User: The target is a CdiI immunity protein domain-containing protein from Paenibacillus. Where does my antibody Fv sit on it?

Target: MSKSKNLDTYKWFISGYFNISYRWNELEMAINNFIEYEEKKEVEKLLAEVNFIKELGDWEYLRKVNIETAEIYYDEDRNKEFIRIMISVLTEKLKV

Starting Fv: VH: QVQLQESGPGLVKPSETLSLTCTVSGFSVSSYPWHWVRQAPGKGLEWLGVISRYGLTKYNTPFTSRLTISVDTSKNQFSLKLSSVTAADTAVYYCARYIPGALDHWGQGTLVTVSS VL: EIVLTQSPDFQSVTPKEKVTITCRASQSIYTPIHWYQQKPDQSPKLLIKHTSTLESGIPSRFSGSGSGTDFTLTINSLEAEDAATYYCQQWGSRRMTFGQGTKLEIK

Reply: The site spans several helices and adjoining loops, with W12, Y17, I20 and Y22 offering nonpolar surface and E26 and E71 offering negative charge. All structures and rankings here are computed, with no experiment behind them.

Binder residues carry HC for heavy chain or LC for light chain, and unlabelled residues are the target's. Numbering runs sequentially along each chain. Each candidate is compared with the reference, the best design so far.

User: What does S to A at LC position 93 do?

Reply: The candidate ranks about the same, so the reference stays. In CDR-L3, serine grazes E68 and T69, and alanine only T69, suggesting that the hydroxyl contributes little.

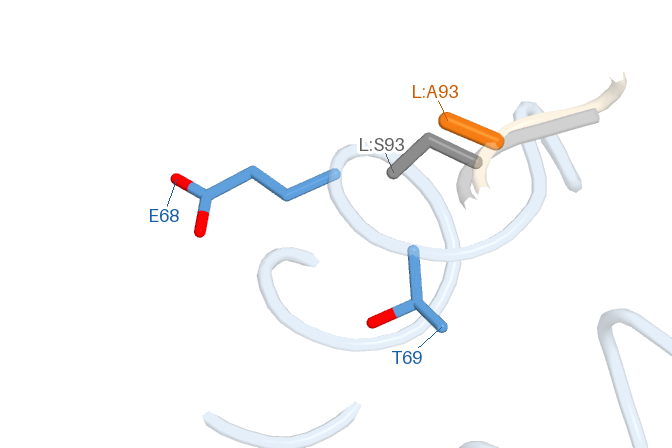
S to A at LC position 93 beside target E68 and T69, with the old side chain gray, the new one orange and target residues blue. Throughout, dashed lines are the polar contacts of just the one model drawn; the text follows the consensus of the predictions, so the two can differ.

User: What about P to S at HC position 33 with Y to I at HC 98?

Reply: Predicted affinity decreases sharply. Both original residues rest against I20, and HC Y98 hydrogen-bonds to the G16 backbone. Isoleucine's side chain cannot make that bond, but the candidate has no reliable placement from which to judge the cause.

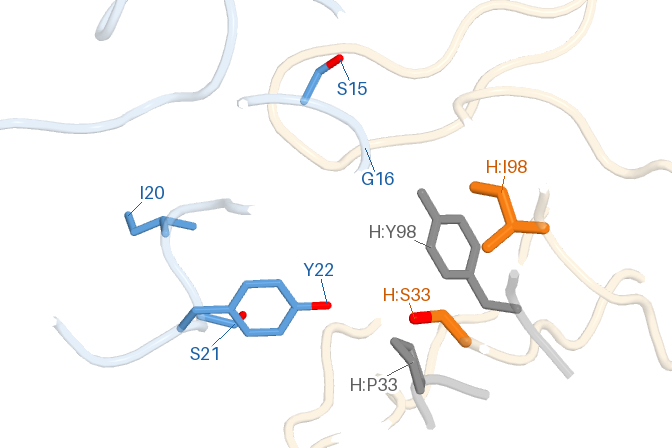
Y to I at HC 98 and P to S at HC 33, with target G16 and I20.

User: And Y to W at HC position 32 with R to S at HC 53?

Reply: It ranks worse. Tryptophan lies against N33 and Y37, where tyrosine only skims Y37. Serine, however, gives up arginine's E26 salt bridge, S21 backbone hydrogen bond and Y22 packing, which probably outweighs the gain.

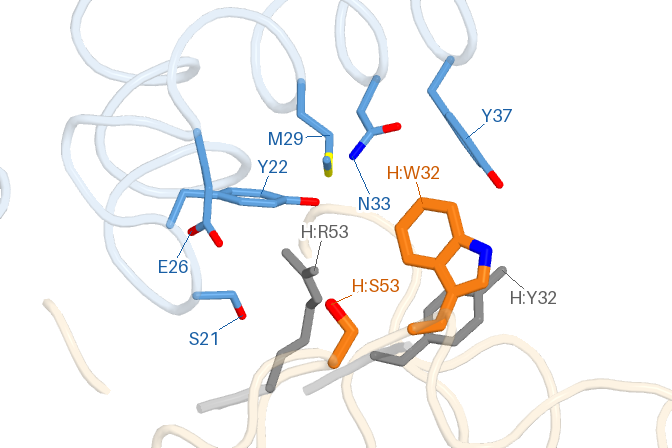
R to S at HC 53 and Y to W at HC 32, with target Y22, E26, N33 and Y37.

User: How does G to T at HC position 101 fare?

Reply: Predicted affinity decreases. This CDR-H3 glycine brushes W12, and threonine brushes G16 as well. Other residues gain contacts with W12, Y17 and Y37, so contacts do not explain the decline. The loop may need glycine's small size or backbone freedom.

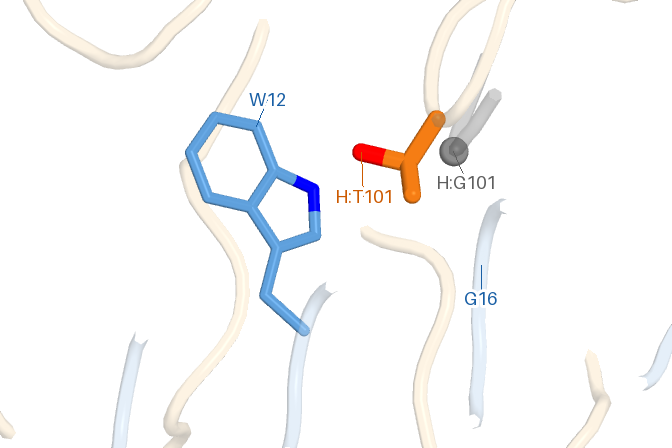
G to T at HC 101 near target W12 and G16.

User: What about S to Q at HC position 52, I to R at HC 99 and R to L at LC 94?

Reply: This candidate ranks better and becomes the reference. HC Q52 replaces a faint I20 contact with packing and a hydrogen bond to S21, plausibly through its longer reach. LC L94 keeps N19 and A70 and adds S15 and E71, while HC 99 goes from no stable contact to grazing Y37. Elsewhere, LC H50 engages W12 and E38, and HC P33, V50 and Y98 leave I20. No single substitution can take the credit.

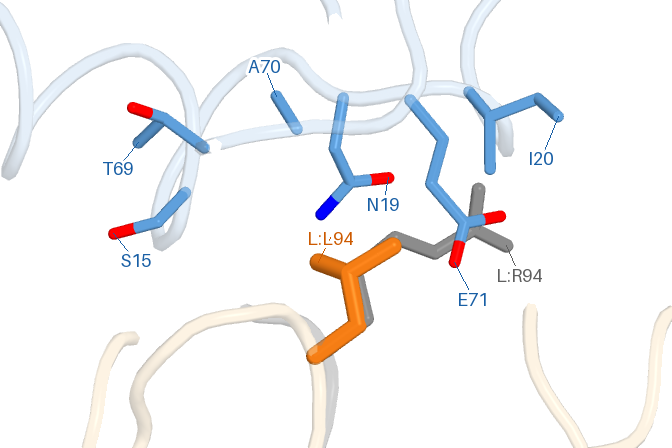
R to L at LC 94 among target S15, N19, A70 and E71.

User: And P to D at HC position 100, Y to R at LC 30 and H to W at LC 50?

Reply: It ranks far worse, with no dependable pose. In the reference, HC P100 meets Y17 and Y37, LC Y30 meets D8, K11 and T69, and LC H50 meets W12 and E38. Adding charge or bulk may disrupt this packing.

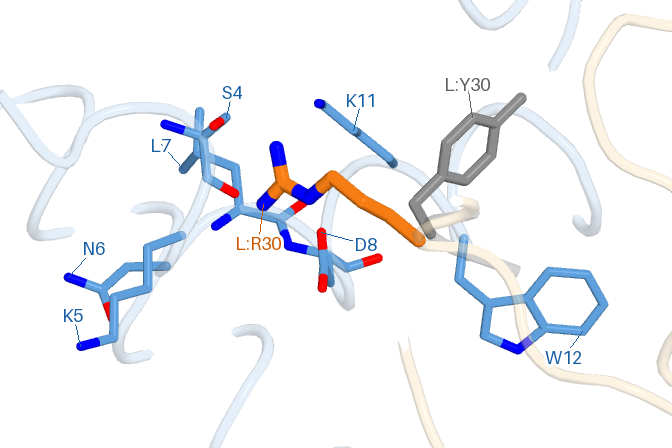
Y to R at LC 30, overlaid on the earlier design's pose near target D8, K11 and W12.

User: What does T to S at LC position 31 do?

Reply: Predicted affinity increases, and the substitution is carried forward. Both residues sit against W12. With serine, neighbouring LC Y30 gains W12 and S15, while LC H50 loses W12 and LC L94 loses S15. Dropping the methyl group may let CDR-L1 settle against this helix.

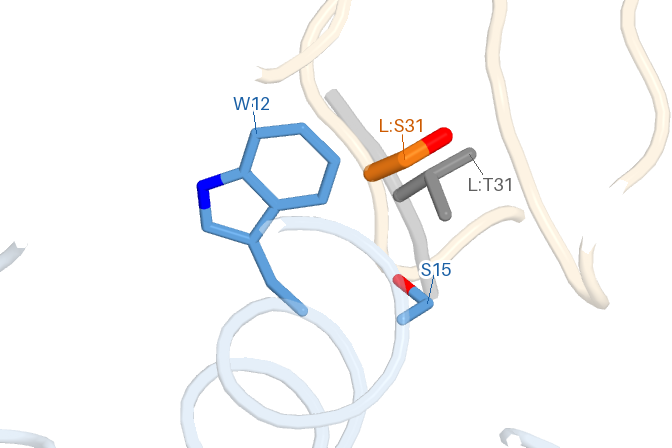
T to S at LC 31 beside target W12 and S15.

User: How about G to F at HC position 101 with S to H at LC 93?

Reply: The pair ranks worse. Phenylalanine covers W12, S15 and G16, and histidine hydrogen-bonds to the E68 backbone, both replacing faint contacts. Yet HC Y98 loses its G16 bond and LC Y30 loses W12 and S15, suggesting that the added bulk displaces useful interactions.

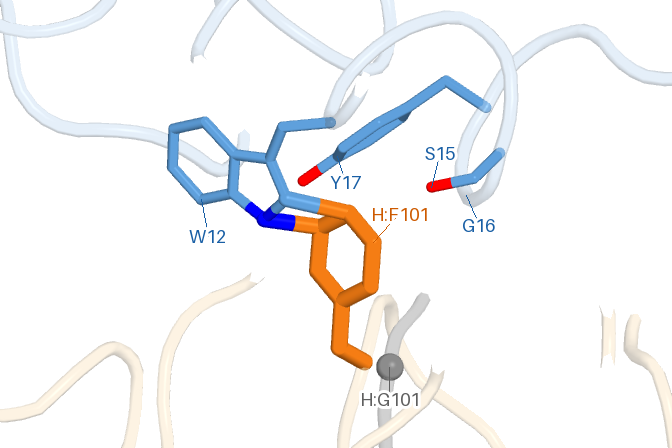
G to F at HC 101 with target W12, S15, G16 and Y17.

User: And R to N at HC position 53, I to W at LC 29 and Y to E at LC 30?

Reply: Predicted affinity decreases greatly, and the Fv docks differently. HC 53 trades Y22 and E26 for the E68 backbone. LC 29 drifts from D8 toward E39, and LC 30 leaves its broad patch around W12 to graze E36. Losing both a salt bridge and aromatic packing probably unseats the original pose.

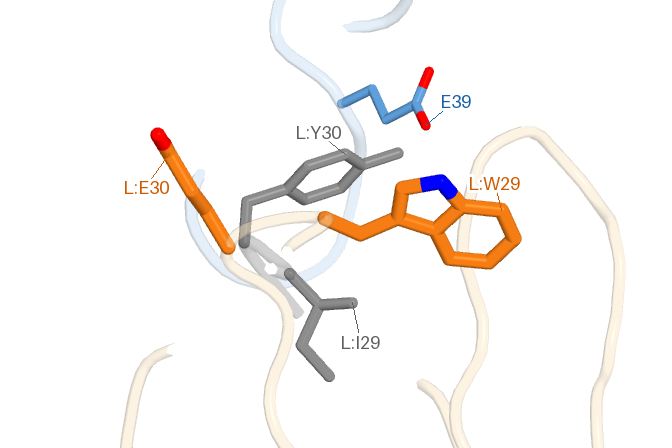
Y to E at LC 30 and I to W at LC 29 near target E39, with the old binder overlaid on the new pose.

User: What about L to I at HC position 56 with I to L at LC 29?

Reply: The ranking is essentially unchanged, and neither is kept. HC 56 retains S21 but loses I20, while LC 29 skims D8 either way. These similar hydrophobic side chains appear tolerated.

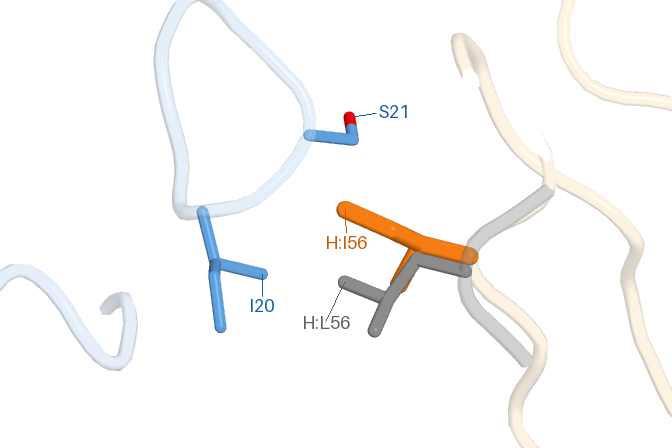
L to I at HC 56 beside target I20 and S21.

User: And Y to H at HC position 54, L to W at HC 56 and L to R at LC 94?

Reply: This ranks far worse. Histidine keeps only glancing contacts where tyrosine packs against R23 and hydrogen-bonds to E26. HC 56 shifts from I20 and S21 to Y22, and LC 94 loses N19, A70 and E71. Weakening at either patch could contribute.

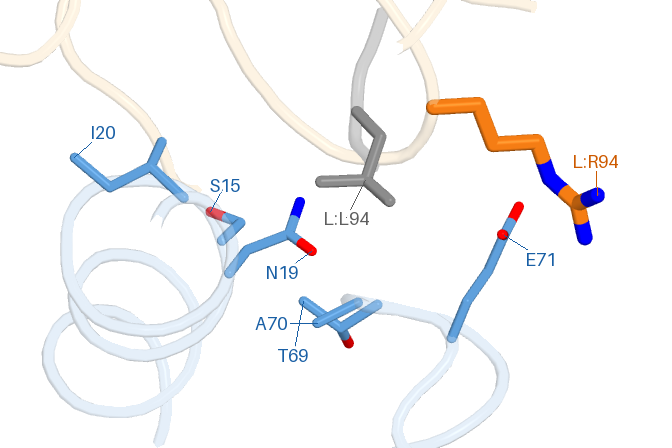
L to R at LC 94 with target N19, A70 and E71.

User: How do Y to P at HC position 54, K to Y at HC 58 and H to V at LC 50 fare?

Reply: Predicted affinity decreases steeply, and no trustworthy pose emerges. The substitutions remove the side chains that hydrogen-bond to E26, form a salt bridge with E71 and touch E38, respectively. These glutamates probably lose suitable polar partners.

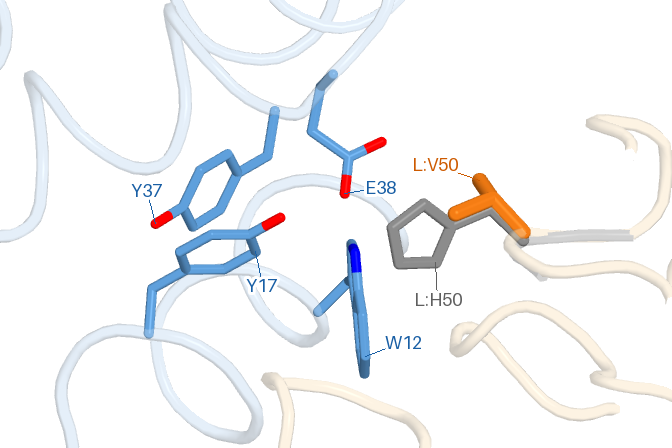
H to V at LC 50, overlaid on the earlier design's pose near target W12 and E38.

User: What about L to V at HC position 56, G to D at HC 101 and Y to H at LC 30?

Reply: The candidate ranks far worse. Valine keeps I20 but loses S21, and aspartate turns a light W12 contact into a hydrogen bond. Histidine bonds to D8 and retains K11 but gives up W12, S15 and T69. LC S31 also loses W12, and HC P100 loses Y37. The new bonds apparently cannot replace the lost packing.

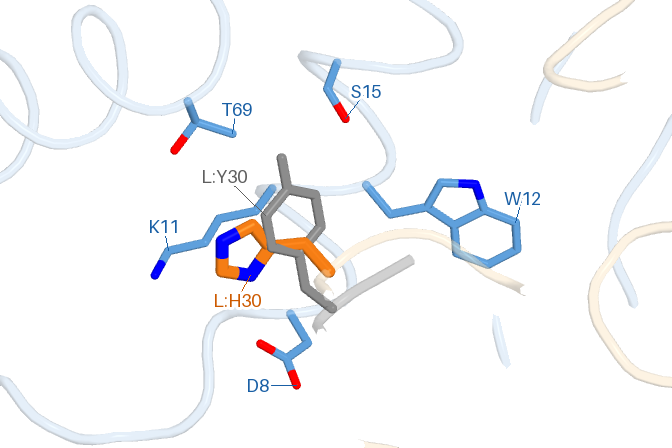
Y to H at LC 30 among target D8, K11, W12, S15 and T69.

User: And P to E at HC position 33 with S to A at LC 93?

Reply: Predicted affinity increases, making this the reference. In CDR-H1, glutamate hydrogen-bonds to Y22, where proline has no lasting contact. Alanine, like serine, only skims E68 and T69, and LC Y30 loses S15. Since alanine alone is neutral in the starting design, glutamate is the likelier cause, though the background differs.

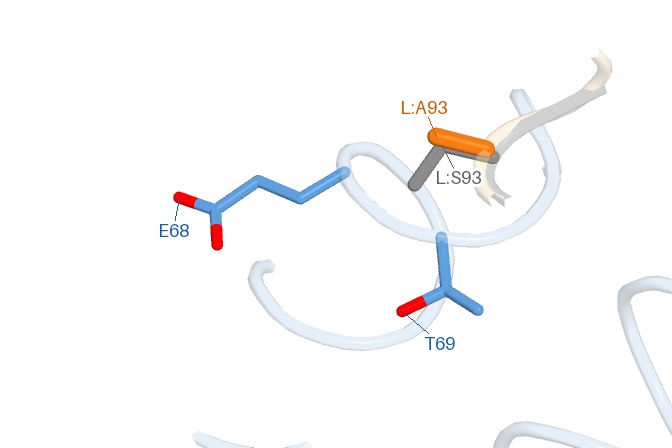
S to A at LC 93 beside target E68 and T69.

User: How about Y to L at HC position 54, Y to M at HC 98 and G to N at HC 101?

Reply: It ranks far worse. HC 54 leaves R23 and E26 for S21, and HC 98 loses its G16 backbone bond. Asparagine goes beyond glycine's light touch, packing against W12 and bonding to S15 and G16, but LC Y30 loses W12. Even with further hydrogen bonds elsewhere, the gains seem insufficient to replace the tyrosines.

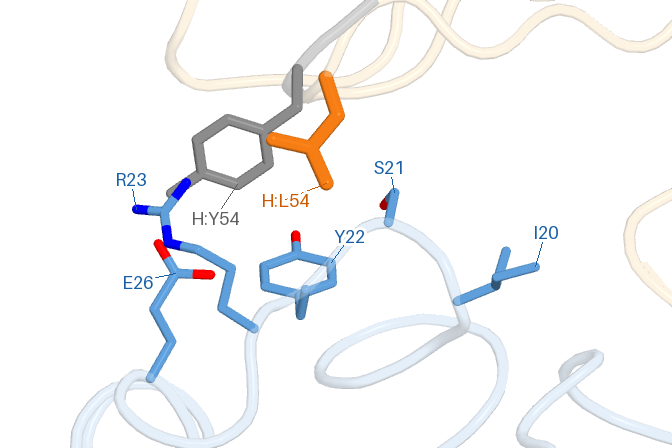
Y to L at HC 54 with target S21, R23 and E26.

User: And R to K at HC position 53, G to I at HC 101 and S to W at LC 31?

Reply: There is a large decrease in predicted affinity. Lysine keeps the charge but loses the E26 salt bridge, merely brushing Y22 and M29. Isoleucine presses on W12 and Y17, and tryptophan, like serine, meets W12, possibly crowding it. HC R99 gains a salt bridge to E36, but HC K58 loses E71, HC L56 loses I20 and LC Y30 loses W12.

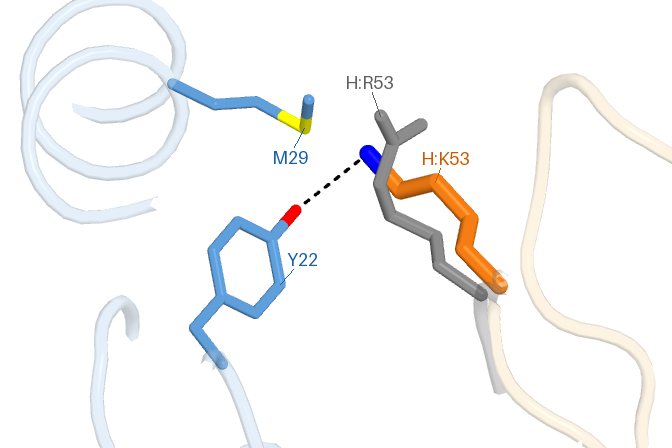
R to K at HC 53 near target Y22 and M29, with the old binder overlaid on the new pose.

User: What about R to N at HC position 99 with K to A at LC 49?

Reply: It ranks worse, so the reference stands. HC 99 grazes Y37 either way, and framework position LC 49 has no stable contact before or after. The contacts leave this unexplained, though removing positive charge near an acidic target may matter.

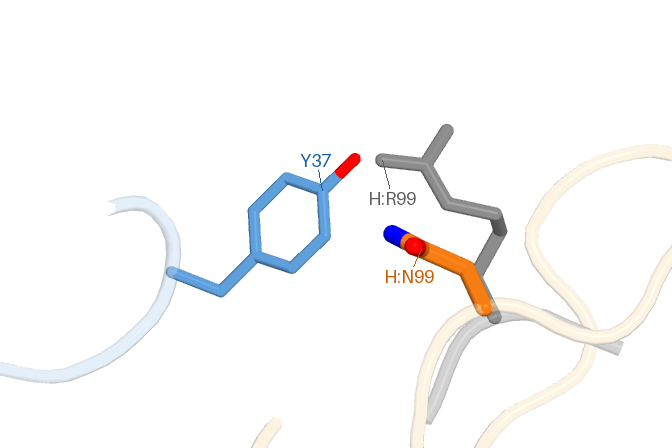
R to N at HC 99 beside target Y37.

User: Which design is best overall?

Reply: The current reference, which adds HC E33, Q52 and R99 and LC S31, A93 and L94. It ranks far better than the start, with moderate confidence in its predicted interface.

Its sequence: VH: QVQLQESGPGLVKPSETLSLTCTVSGFSVSSYEWHWVRQAPGKGLEWLGVIQRYGLTKYNTPFTSRLTISVDTSKNQFSLKLSSVTAADTAVYYCARYRPGALDHWGQGTLVTVSS VL: EIVLTQSPDFQSVTPKEKVTITCRASQSIYSPIHWYQQKPDQSPKLLIKHTSTLESGIPSRFSGSGSGTDFTLTINSLEAEDAATYYCQQWGALRMTFGQGTKLEIK

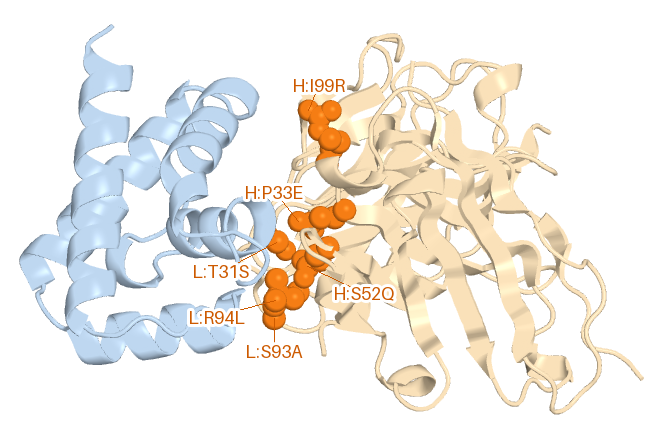
The final complex, with the target pale blue, the binder pale orange and side chains that differ from the start as orange spheres.

User: What does this target want from a binder?

Reply: The predictions favor polar partners for its glutamates: HC R53 and HC Y54 for E26, HC K58 for E71, and LC H50 for E38. They favor aromatic LC Y30 beside small LC S31 and LC P32 around W12, with HC Y98 and LC W91 bonding to the backbone at G16 and S15. A hydrogen-bond acceptor at HC 33 appears to suit Y22, and glutamine at HC 52 reaches S21. Nonpolar HC L56, HC P100 and LC L94 complete the packing.

They disfavor replacing HC G101, as every candidate doing so ranks worse, even with added contacts. Replacing HC R53 or the tyrosines at HC 54, HC 98 and LC 30 also looks costly, although that evidence comes entirely from combined substitutions.